Mutations in a minibinder against SRP19

The target was the signal recognition particle 19 kDa protein from Thermoprotei.

Target sequence: MAKRIIVWPEYFDSTLPRRYGRRVPKELAIPLPSAEDIVSACTSLGLTCEEVKDKKYPRTWYRSRGCIVIEVEEDNAKKSDIVKAIARELSSRKSKDLLI

Starting binder sequence: HSKEELLRINRIMERIYDRIIQRLMGVYRELEFMLEILESEEEPSEEDQEEIEELKMLMEEYSEMIEFYMRRMAESEGRIDELKAQ

Predicted structure:
Amino acid sequence: MAKRIIVWPEYFDSTLPRRYGRRVPKELAIPLPSAEDIVSACTSLGLTCEEVKDKKYPRTWYRSRGCIVIEVEEDNAKKSDIVKAIARELSSRKSKDLLI
Amino acid sequence: HSKEELLRINRIMERIYDRIIQRLMGVYRELEFMLEILESEEEPSEEDQEEIEELKMLMEEYSEMIEFYMRRMAESEGRIDELKAQ
Repeated sequence: MAKRIIVWPEYFDSTLPRRYGRRVPKELAIPLPSAEDIVSACTSLGLTCEEVKDKKYPRTWYRSRGCIVIEVEEDNAKKSDIVKAIARELSSRKSKDLLI
Repeated sequence: HSKEELLRINRIMERIYDRIIQRLMGVYRELEFMLEILESEEEPSEEDQEEIEELKMLMEEYSEMIEFYMRRMAESEGRIDELKAQ
């Protein structure tokens, strides 16, 4: 049975402390990631996902950066593993972009 | 400074920044409430329109201050992480 998880750009944001929503180490985070960045990373990982615009992460309710809904097979995936995989993909792309 | 002293300093700084962020968020919420009241008016005066613009400008300024202290808090957090890894 498939399930849906919600992933917020704030999870990957190196400009935020963990208390305000970052869920990965700063080494795996990037500054001010967009929902589009996360959708692109999901697509590269073969994940089915959809951006939902105009949503506010509760811990940073003063801003809106949307969220991403990811469909996963319930038996095969933990949210934390998916979050880490996305973080690695985002960090990898940022390093490649800077090399140009 | 010793490792233990640097950890103490950065933990104190984290708490200070967090308190500032919470106070700034409180002000932002009050400005947002005032803006909602003014925007609910069906026939706003020119004066009301000017006040709405001022509130939006203030809200942007407070949002920028919140972001500034978020970065400072994240920096102190990172320093703690580095010290713990030694």

All structures and binding outcomes described here are computational predictions, and none was measured experimentally.

The first mutant, E67->D in the binder's second helix, was predicted to strengthen binding. The glutamate had lain against target Y62, hydrogen-bonded to it and formed a salt bridge with target R63. Aspartate, one methylene shorter, kept both polar interactions and leaned on R63 instead. Binder E60 also picked up a salt bridge to R63, and binder S63 settled against Y62. The shorter acid may have let this stretch of helix fit more closely around the two target residues. This mutant became the incumbent.

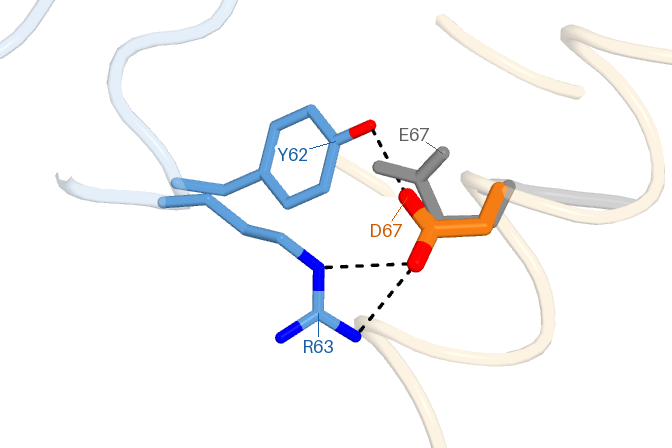
E67->D beside target Y62 and R63, with the old side chain in gray, the new one in orange and target residues in blue. These views use one predicted model apiece and draw its polar contacts as dashes; the text goes by what most predictions agree on, which may be fewer bonds.

Combining R29->F, S63->E and M70->L made the predicted affinity far lower. In the incumbent, R29 rested on target W61, S63 on Y62, and M70 reached across L16, P17, Y20 and Y62. The mutant could not be placed reliably on the target. A branched leucine might not span that broad patch as methionine did, and glutamate might crowd Y62, but neither effect could be separated from the other mutations.

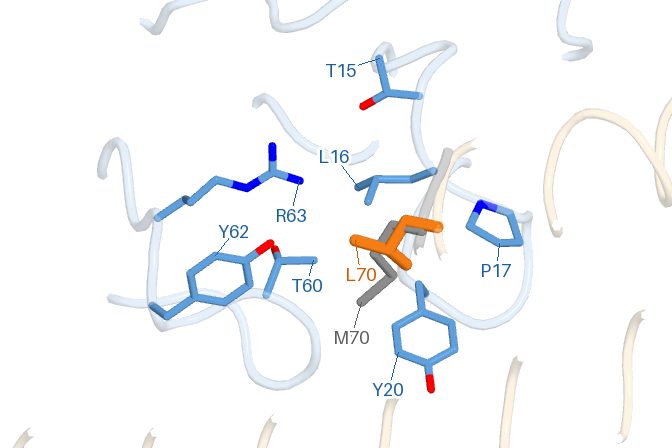
M70->L among target L16, P17, Y20 and Y62.

With Y28->Q, R29->I and M73->Y, the modelled interaction became much weaker. Binder Y28 had covered target W61 and Y62 and hydrogen-bonded to the Y62 backbone, R29 had touched W61, and M73 had fitted against P17, R19 and Y20. No dependable binding mode emerged. Removing an aromatic ring at one site while forcing one into another could have spoiled both fits, though the individual costs remained unknown.

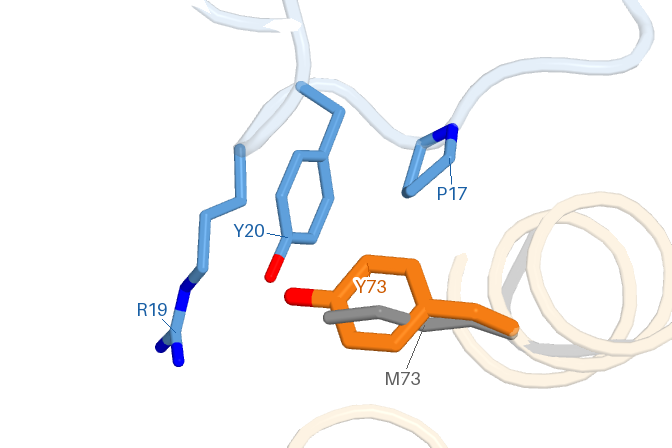
M73->Y overlaid on the incumbent's pose, near target P17, R19 and Y20.

I66->M, on the second helix, was predicted to boost binding. Both side chains lay against target Y62, but methionine is longer and unbranched, and may have adapted better to the ring. On the first helix, binder E32 gained a hydrogen bond to target W61, while Y28 lost its bond to the Y62 backbone. With that trade, the source of the gain was uncertain. M66 was carried forward alongside D67.

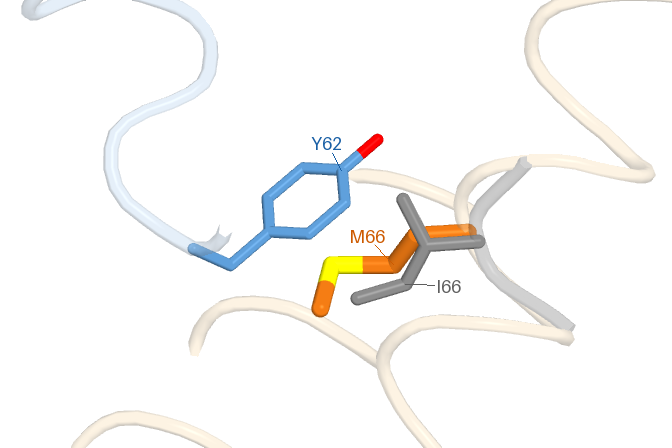
I66->M next to target Y62.

The mutation L58->M was predicted to be harmful. Position 58 is on the binder's second helix, and neither leucine nor methionine made a persistent contact with the target there. The contacts did not explain the result, and the incumbent kept its leucine.

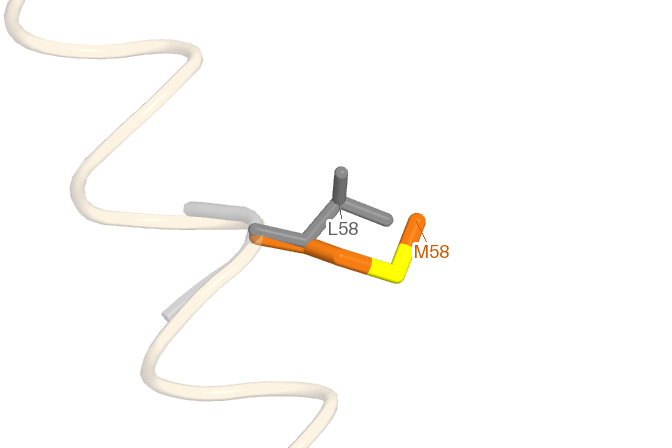
L58->M, with no target residue near enough to be drawn.

After R71->A, predicted affinity was lower. The backbone of binder R71 had hydrogen-bonded to the backbone of target T15, whereas the alanine only grazed that residue. Binder D67 gained contact with target R63, but the E60 salt bridge to R63 disappeared, as did the contact between M70 and target Y62. A backbone bond does not directly need the side chain, so the arginine probably helped by influencing how the helix sat on the target. It was retained.

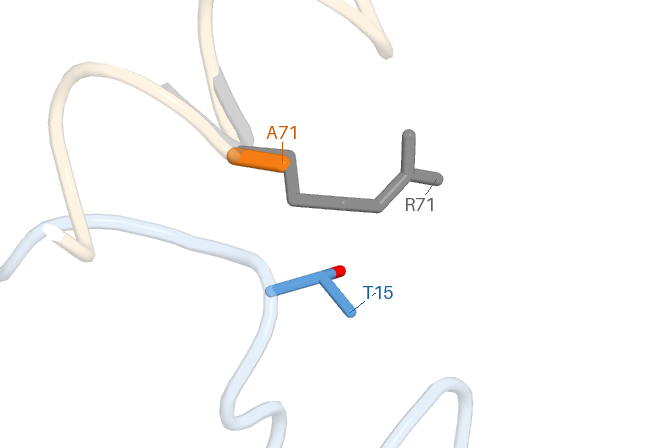
R71->A beside target T15.

E64->A was predicted to weaken binding. This binder position lay at the fringe of the interface, only brushing target R63 as either glutamate or alanine. An acid near an arginine can offer some attraction without a salt bridge, but no change in contacts accounted for the outcome. The mutation was not kept.

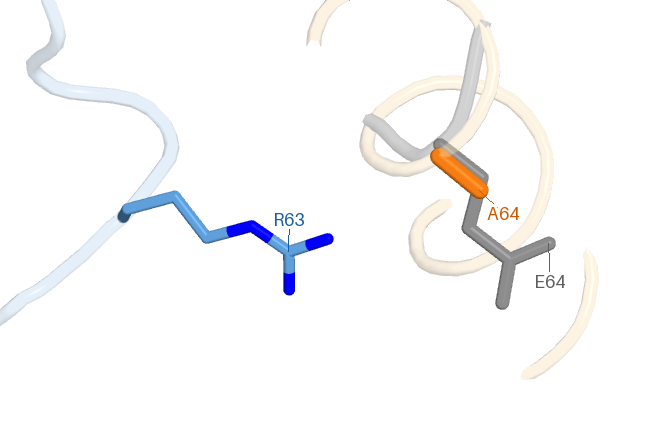
E64->A near target R63.

Together, Q22->V, R71->K and E77->Q were predicted to diminish binding sharply, and the model found no convincing placement for the binder. Q22 had been peripheral, skimming target R19 and Y20, and R71 had made the backbone bond to T15. Binder E77 had been far more involved, lying against target P17 and R18, hydrogen-bonding to the R18 backbone and forming salt bridges with R18 and R22. Glutamine has nearly the same shape but no charge, which made the loss of those bridges a plausible cause, although this mutant did not isolate it.

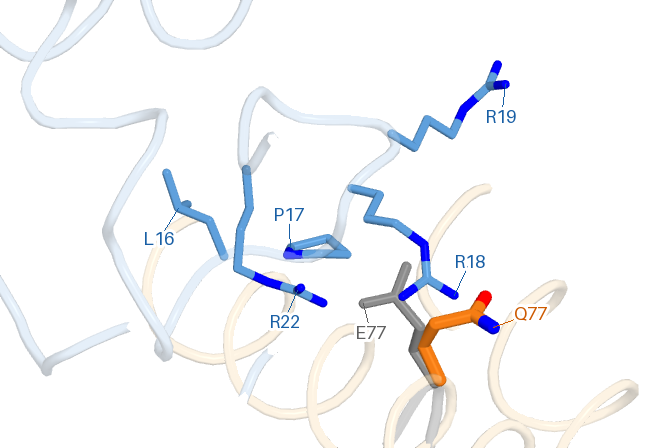
E77->Q superimposed on the incumbent's pose, with target P17, R18 and R22.

The next mutant carried S63->I, M66->L and M70->F, and its predicted affinity was much lower. All three binder positions had touched target Y62, with M70 also extending to L16, P17 and Y20. The new side chains were all hydrophobic, yet no trustworthy complex was obtained. Branched and aromatic groups are less accommodating than serine or methionine, and together they may have left too little room for the target's tyrosine.

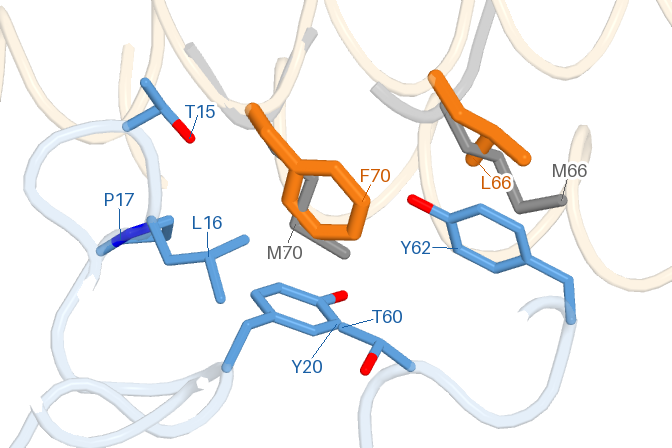
M70->F and M66->L, with target L16, P17, Y20 and Y62.

Under E32->D, the modelled interaction grew weaker. The glutamate, on the first helix, had hydrogen-bonded to target W61. Aspartate held no lasting contact with the target, and binder M25 lost its contact with W61 too. The charge was unchanged, so the likely problem was reach: the shortening that had suited position 67 seemed to leave this carboxylate too far from its partner. E32 stayed.

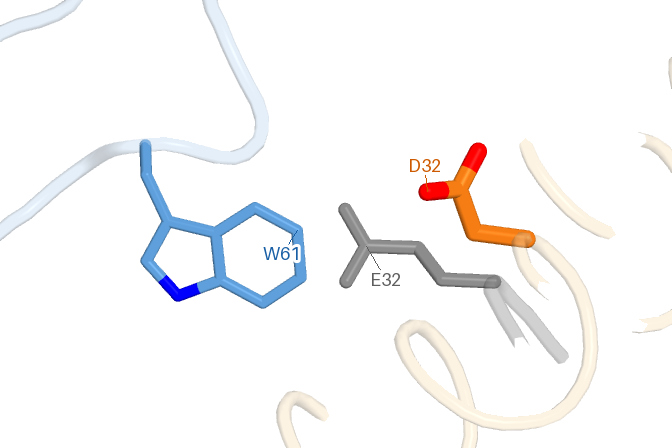
E32->D beside target W61.

The combination of E47->K, L58->M and S63->A was predicted to be helpful. Binder positions 47 and 58 had no persistent target contact before or after. Alanine at 63 lay against target Y62 as serine had, and binder E32 now rested against W61 in addition to hydrogen-bonding to it. Alanine favors a helix and offers a small nonpolar surface to an aromatic ring, making it an attractive explanation. L58->M alone had been unfavorable, but neither of the other mutations was tested separately, so the credit could not be assigned. All three passed into the new incumbent.

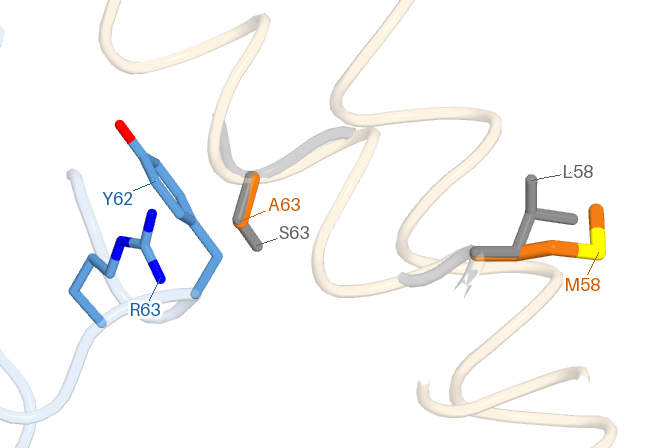
S63->A and L58->M, with target Y62 and R63.

R71->A, tried on this new background, was predicted to diminish binding. Here the arginine both lay against target T15 and made the backbone hydrogen bond. Alanine preserved the bond but lost the packing. Binder D67 again gained contact with target R63 while E60 lost its salt bridge, and E32 no longer rested against W61. Since the bond survived this time, its loss could not explain both alanine results. More likely the long side chain helped seat the helix, and R71 remained in place.

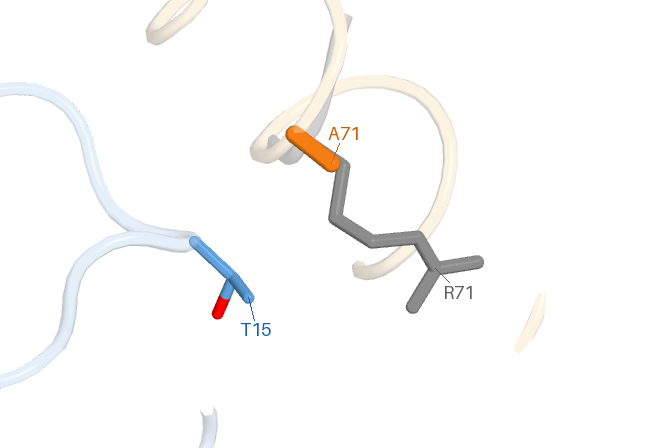
R71->A in the updated binder, next to target T15.

I21->V, M25->L and E77->W in one mutant were predicted to weaken binding severely. On the first helix, I21 had touched target Y20, and M25 had bridged Y20, W61 and Y62. Both replacements had less reach, while tryptophan at 77 put a bulky, uncharged ring where a carboxylate had paired with target R18 and R22. The binder's position became too uncertain to interpret, and any of the three could have contributed.

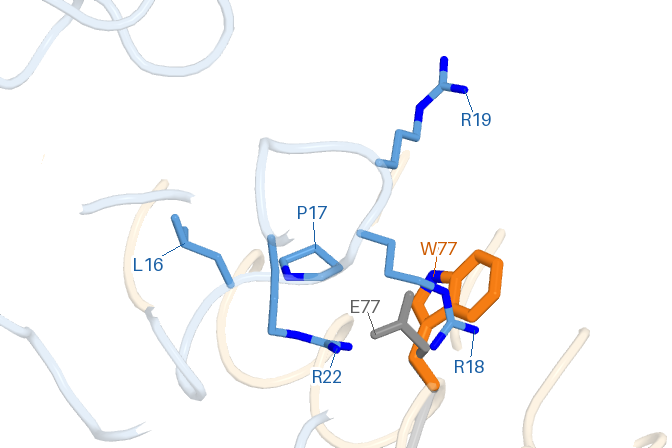
E77->W overlaid on the incumbent's pose, near target P17, R18 and R22.

When E64->A was revisited, it was predicted to be harmless, leaving binding about the same. As before, both side chains made only glancing contact with target R63. The earlier penalty therefore did not carry over to this background, which argued against an essential role for that acid. With nothing gained, the incumbent stood.

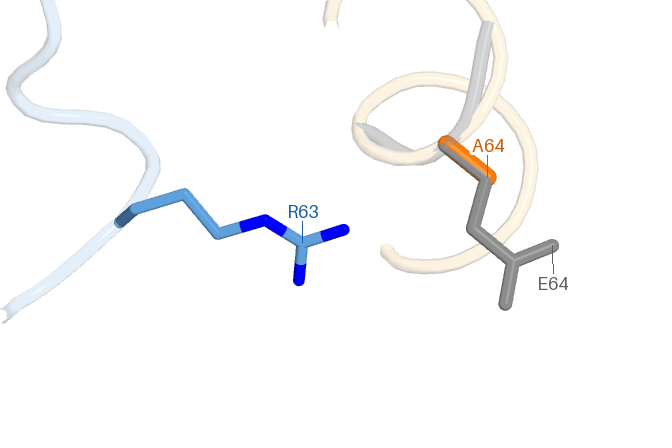
E64->A in the updated binder, near target R63.

For R29->Q, R71->K and E77->R together, the modelled interaction was far weaker, with no reliable docking arrangement. Binder R29 and R71 had rested on target W61 and T15, respectively. The most drastic chemical change was at 77, where a positive charge would face target R18 and R22 in place of the acid that had paired with them. Repulsion was a reasonable inference, though the accompanying mutations might also have mattered.

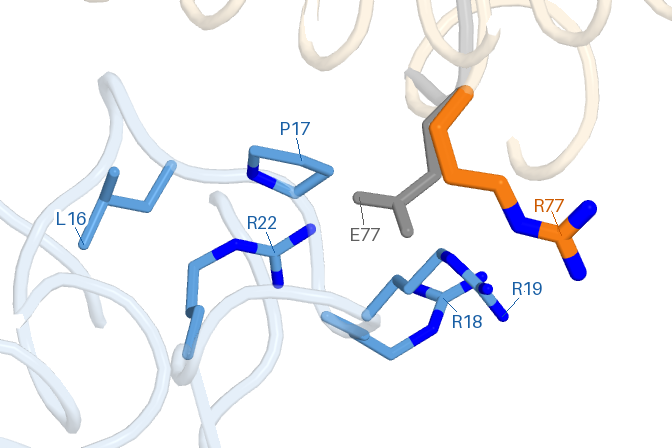
E77->R superimposed on the incumbent's pose, with target P17, R18 and R22.

Introducing R29->N, D67->E and A74->G was predicted to be very harmful. The short asparagine scarcely reached target W61, and binder E32 lost its packing there. Glutamate at 67 kept the salt bridge to target R63 but lacked the hydrogen bond to Y62. Binder A74 had nestled against target L16 and P17, whereas glycine gave up those contacts and made a backbone hydrogen bond to target K26. Glycine also tends to destabilize helices. The losses were spread along the interface, so no single mutation could be blamed.

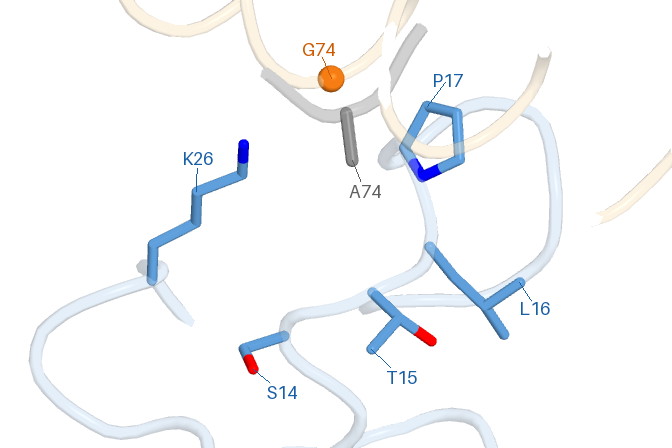
A74->G with target L16, P17 and K26.

The reversion M66->I left predicted affinity essentially unchanged. Isoleucine lay against target Y62 just as methionine had. Binder Y28 recovered its hydrogen bond to the Y62 backbone, while E32 left W61 and formed a salt bridge with target K56. These two arrangements appeared comparable on this background, so methionine's earlier advantage seemed to depend on context. The incumbent kept M66.

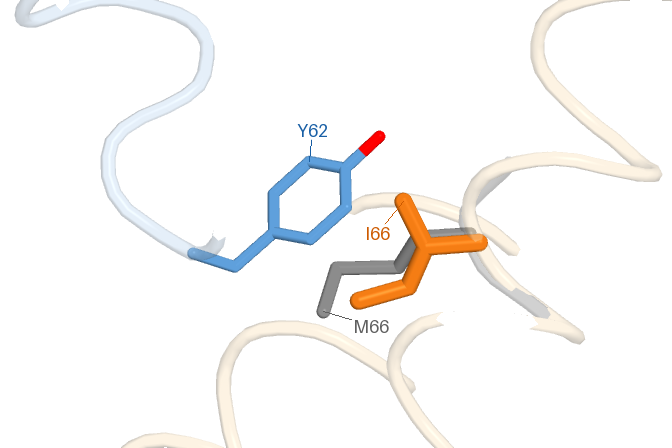
M66->I next to target Y62.

With E77->M alone, predicted affinity fell steeply, and the binder could no longer be positioned with any certainty. Methionine could in principle have covered target P17, but it could not replace the salt bridges to R18 and R22 and was a poor substitute for the hydrogen bond to the R18 backbone. This mutant isolated position 77. Along with the glutamine, tryptophan and arginine combinations, it suggested that the carboxylate was a principal anchor.

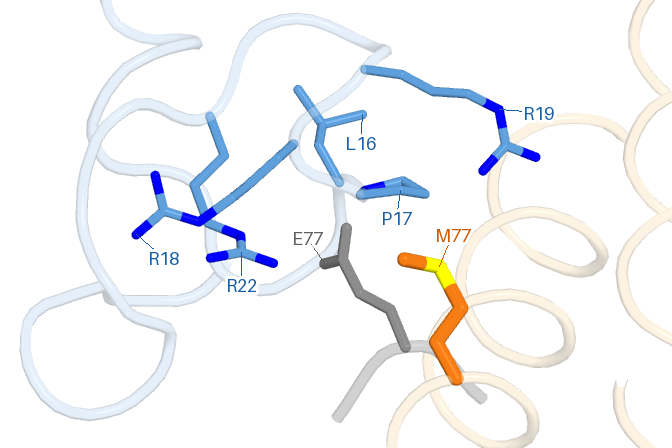
E77->M among target P17, R18 and R22.

The best design overall was the incumbent carrying E47->K, L58->M, S63->A, I66->M and E67->D. Its predicted binding was far stronger than that of the starting design, and its interface was modelled with confidence.

Final binder sequence: HSKEELLRINRIMERIYDRIIQRLMGVYRELEFMLEILESEEEPSEKDQEEIEELKMMMEEYAEMMDFYMRRMAESEGRIDELKAQ

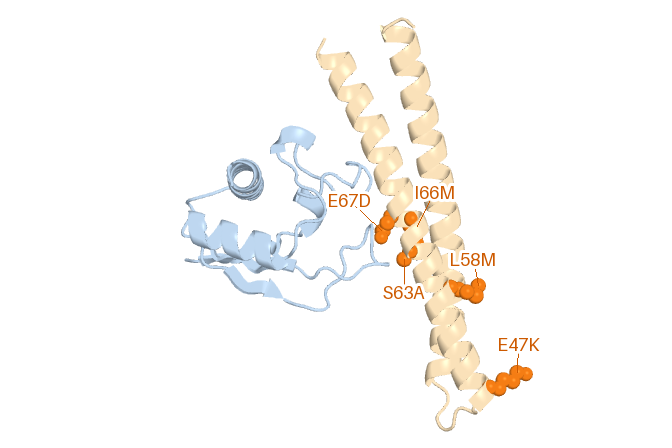
The whole final complex, with the target in pale blue, the binder in pale orange and side chains that differ from the start as orange spheres.

The predictions favored a binder that laid two helices across the target's loops, with nonpolar side chains against P17, Y20, W61 and Y62 and acids facing the surrounding arginines. The clearest requirement was glutamate at binder position 77, paired with target R18 and R22. Aspartate was preferred at 67, where it engaged target Y62 and R63, while position 32 favored the longer glutamate, which could reach W61. Binder D18, E60 and D81 added salt bridges to target R19, R63 and R18, respectively, although they were never mutated.

The nonpolar center was formed by binder I21, M25, Y28, M70, M73 and A74, with a small residue at 63 and either methionine or isoleucine at 66. Arginines at 29 and 71 lay against target W61 and T15. The preference for R71 over alanine was seen directly, while support for most of the center and for R29 came only from combined mutations. On that evidence, the predictions favored keeping the flexible methionines and the long flanking side chains, and avoiding crowding around target Y62, glycine at binder position 74 and, above all, loss of the negative charge at 77.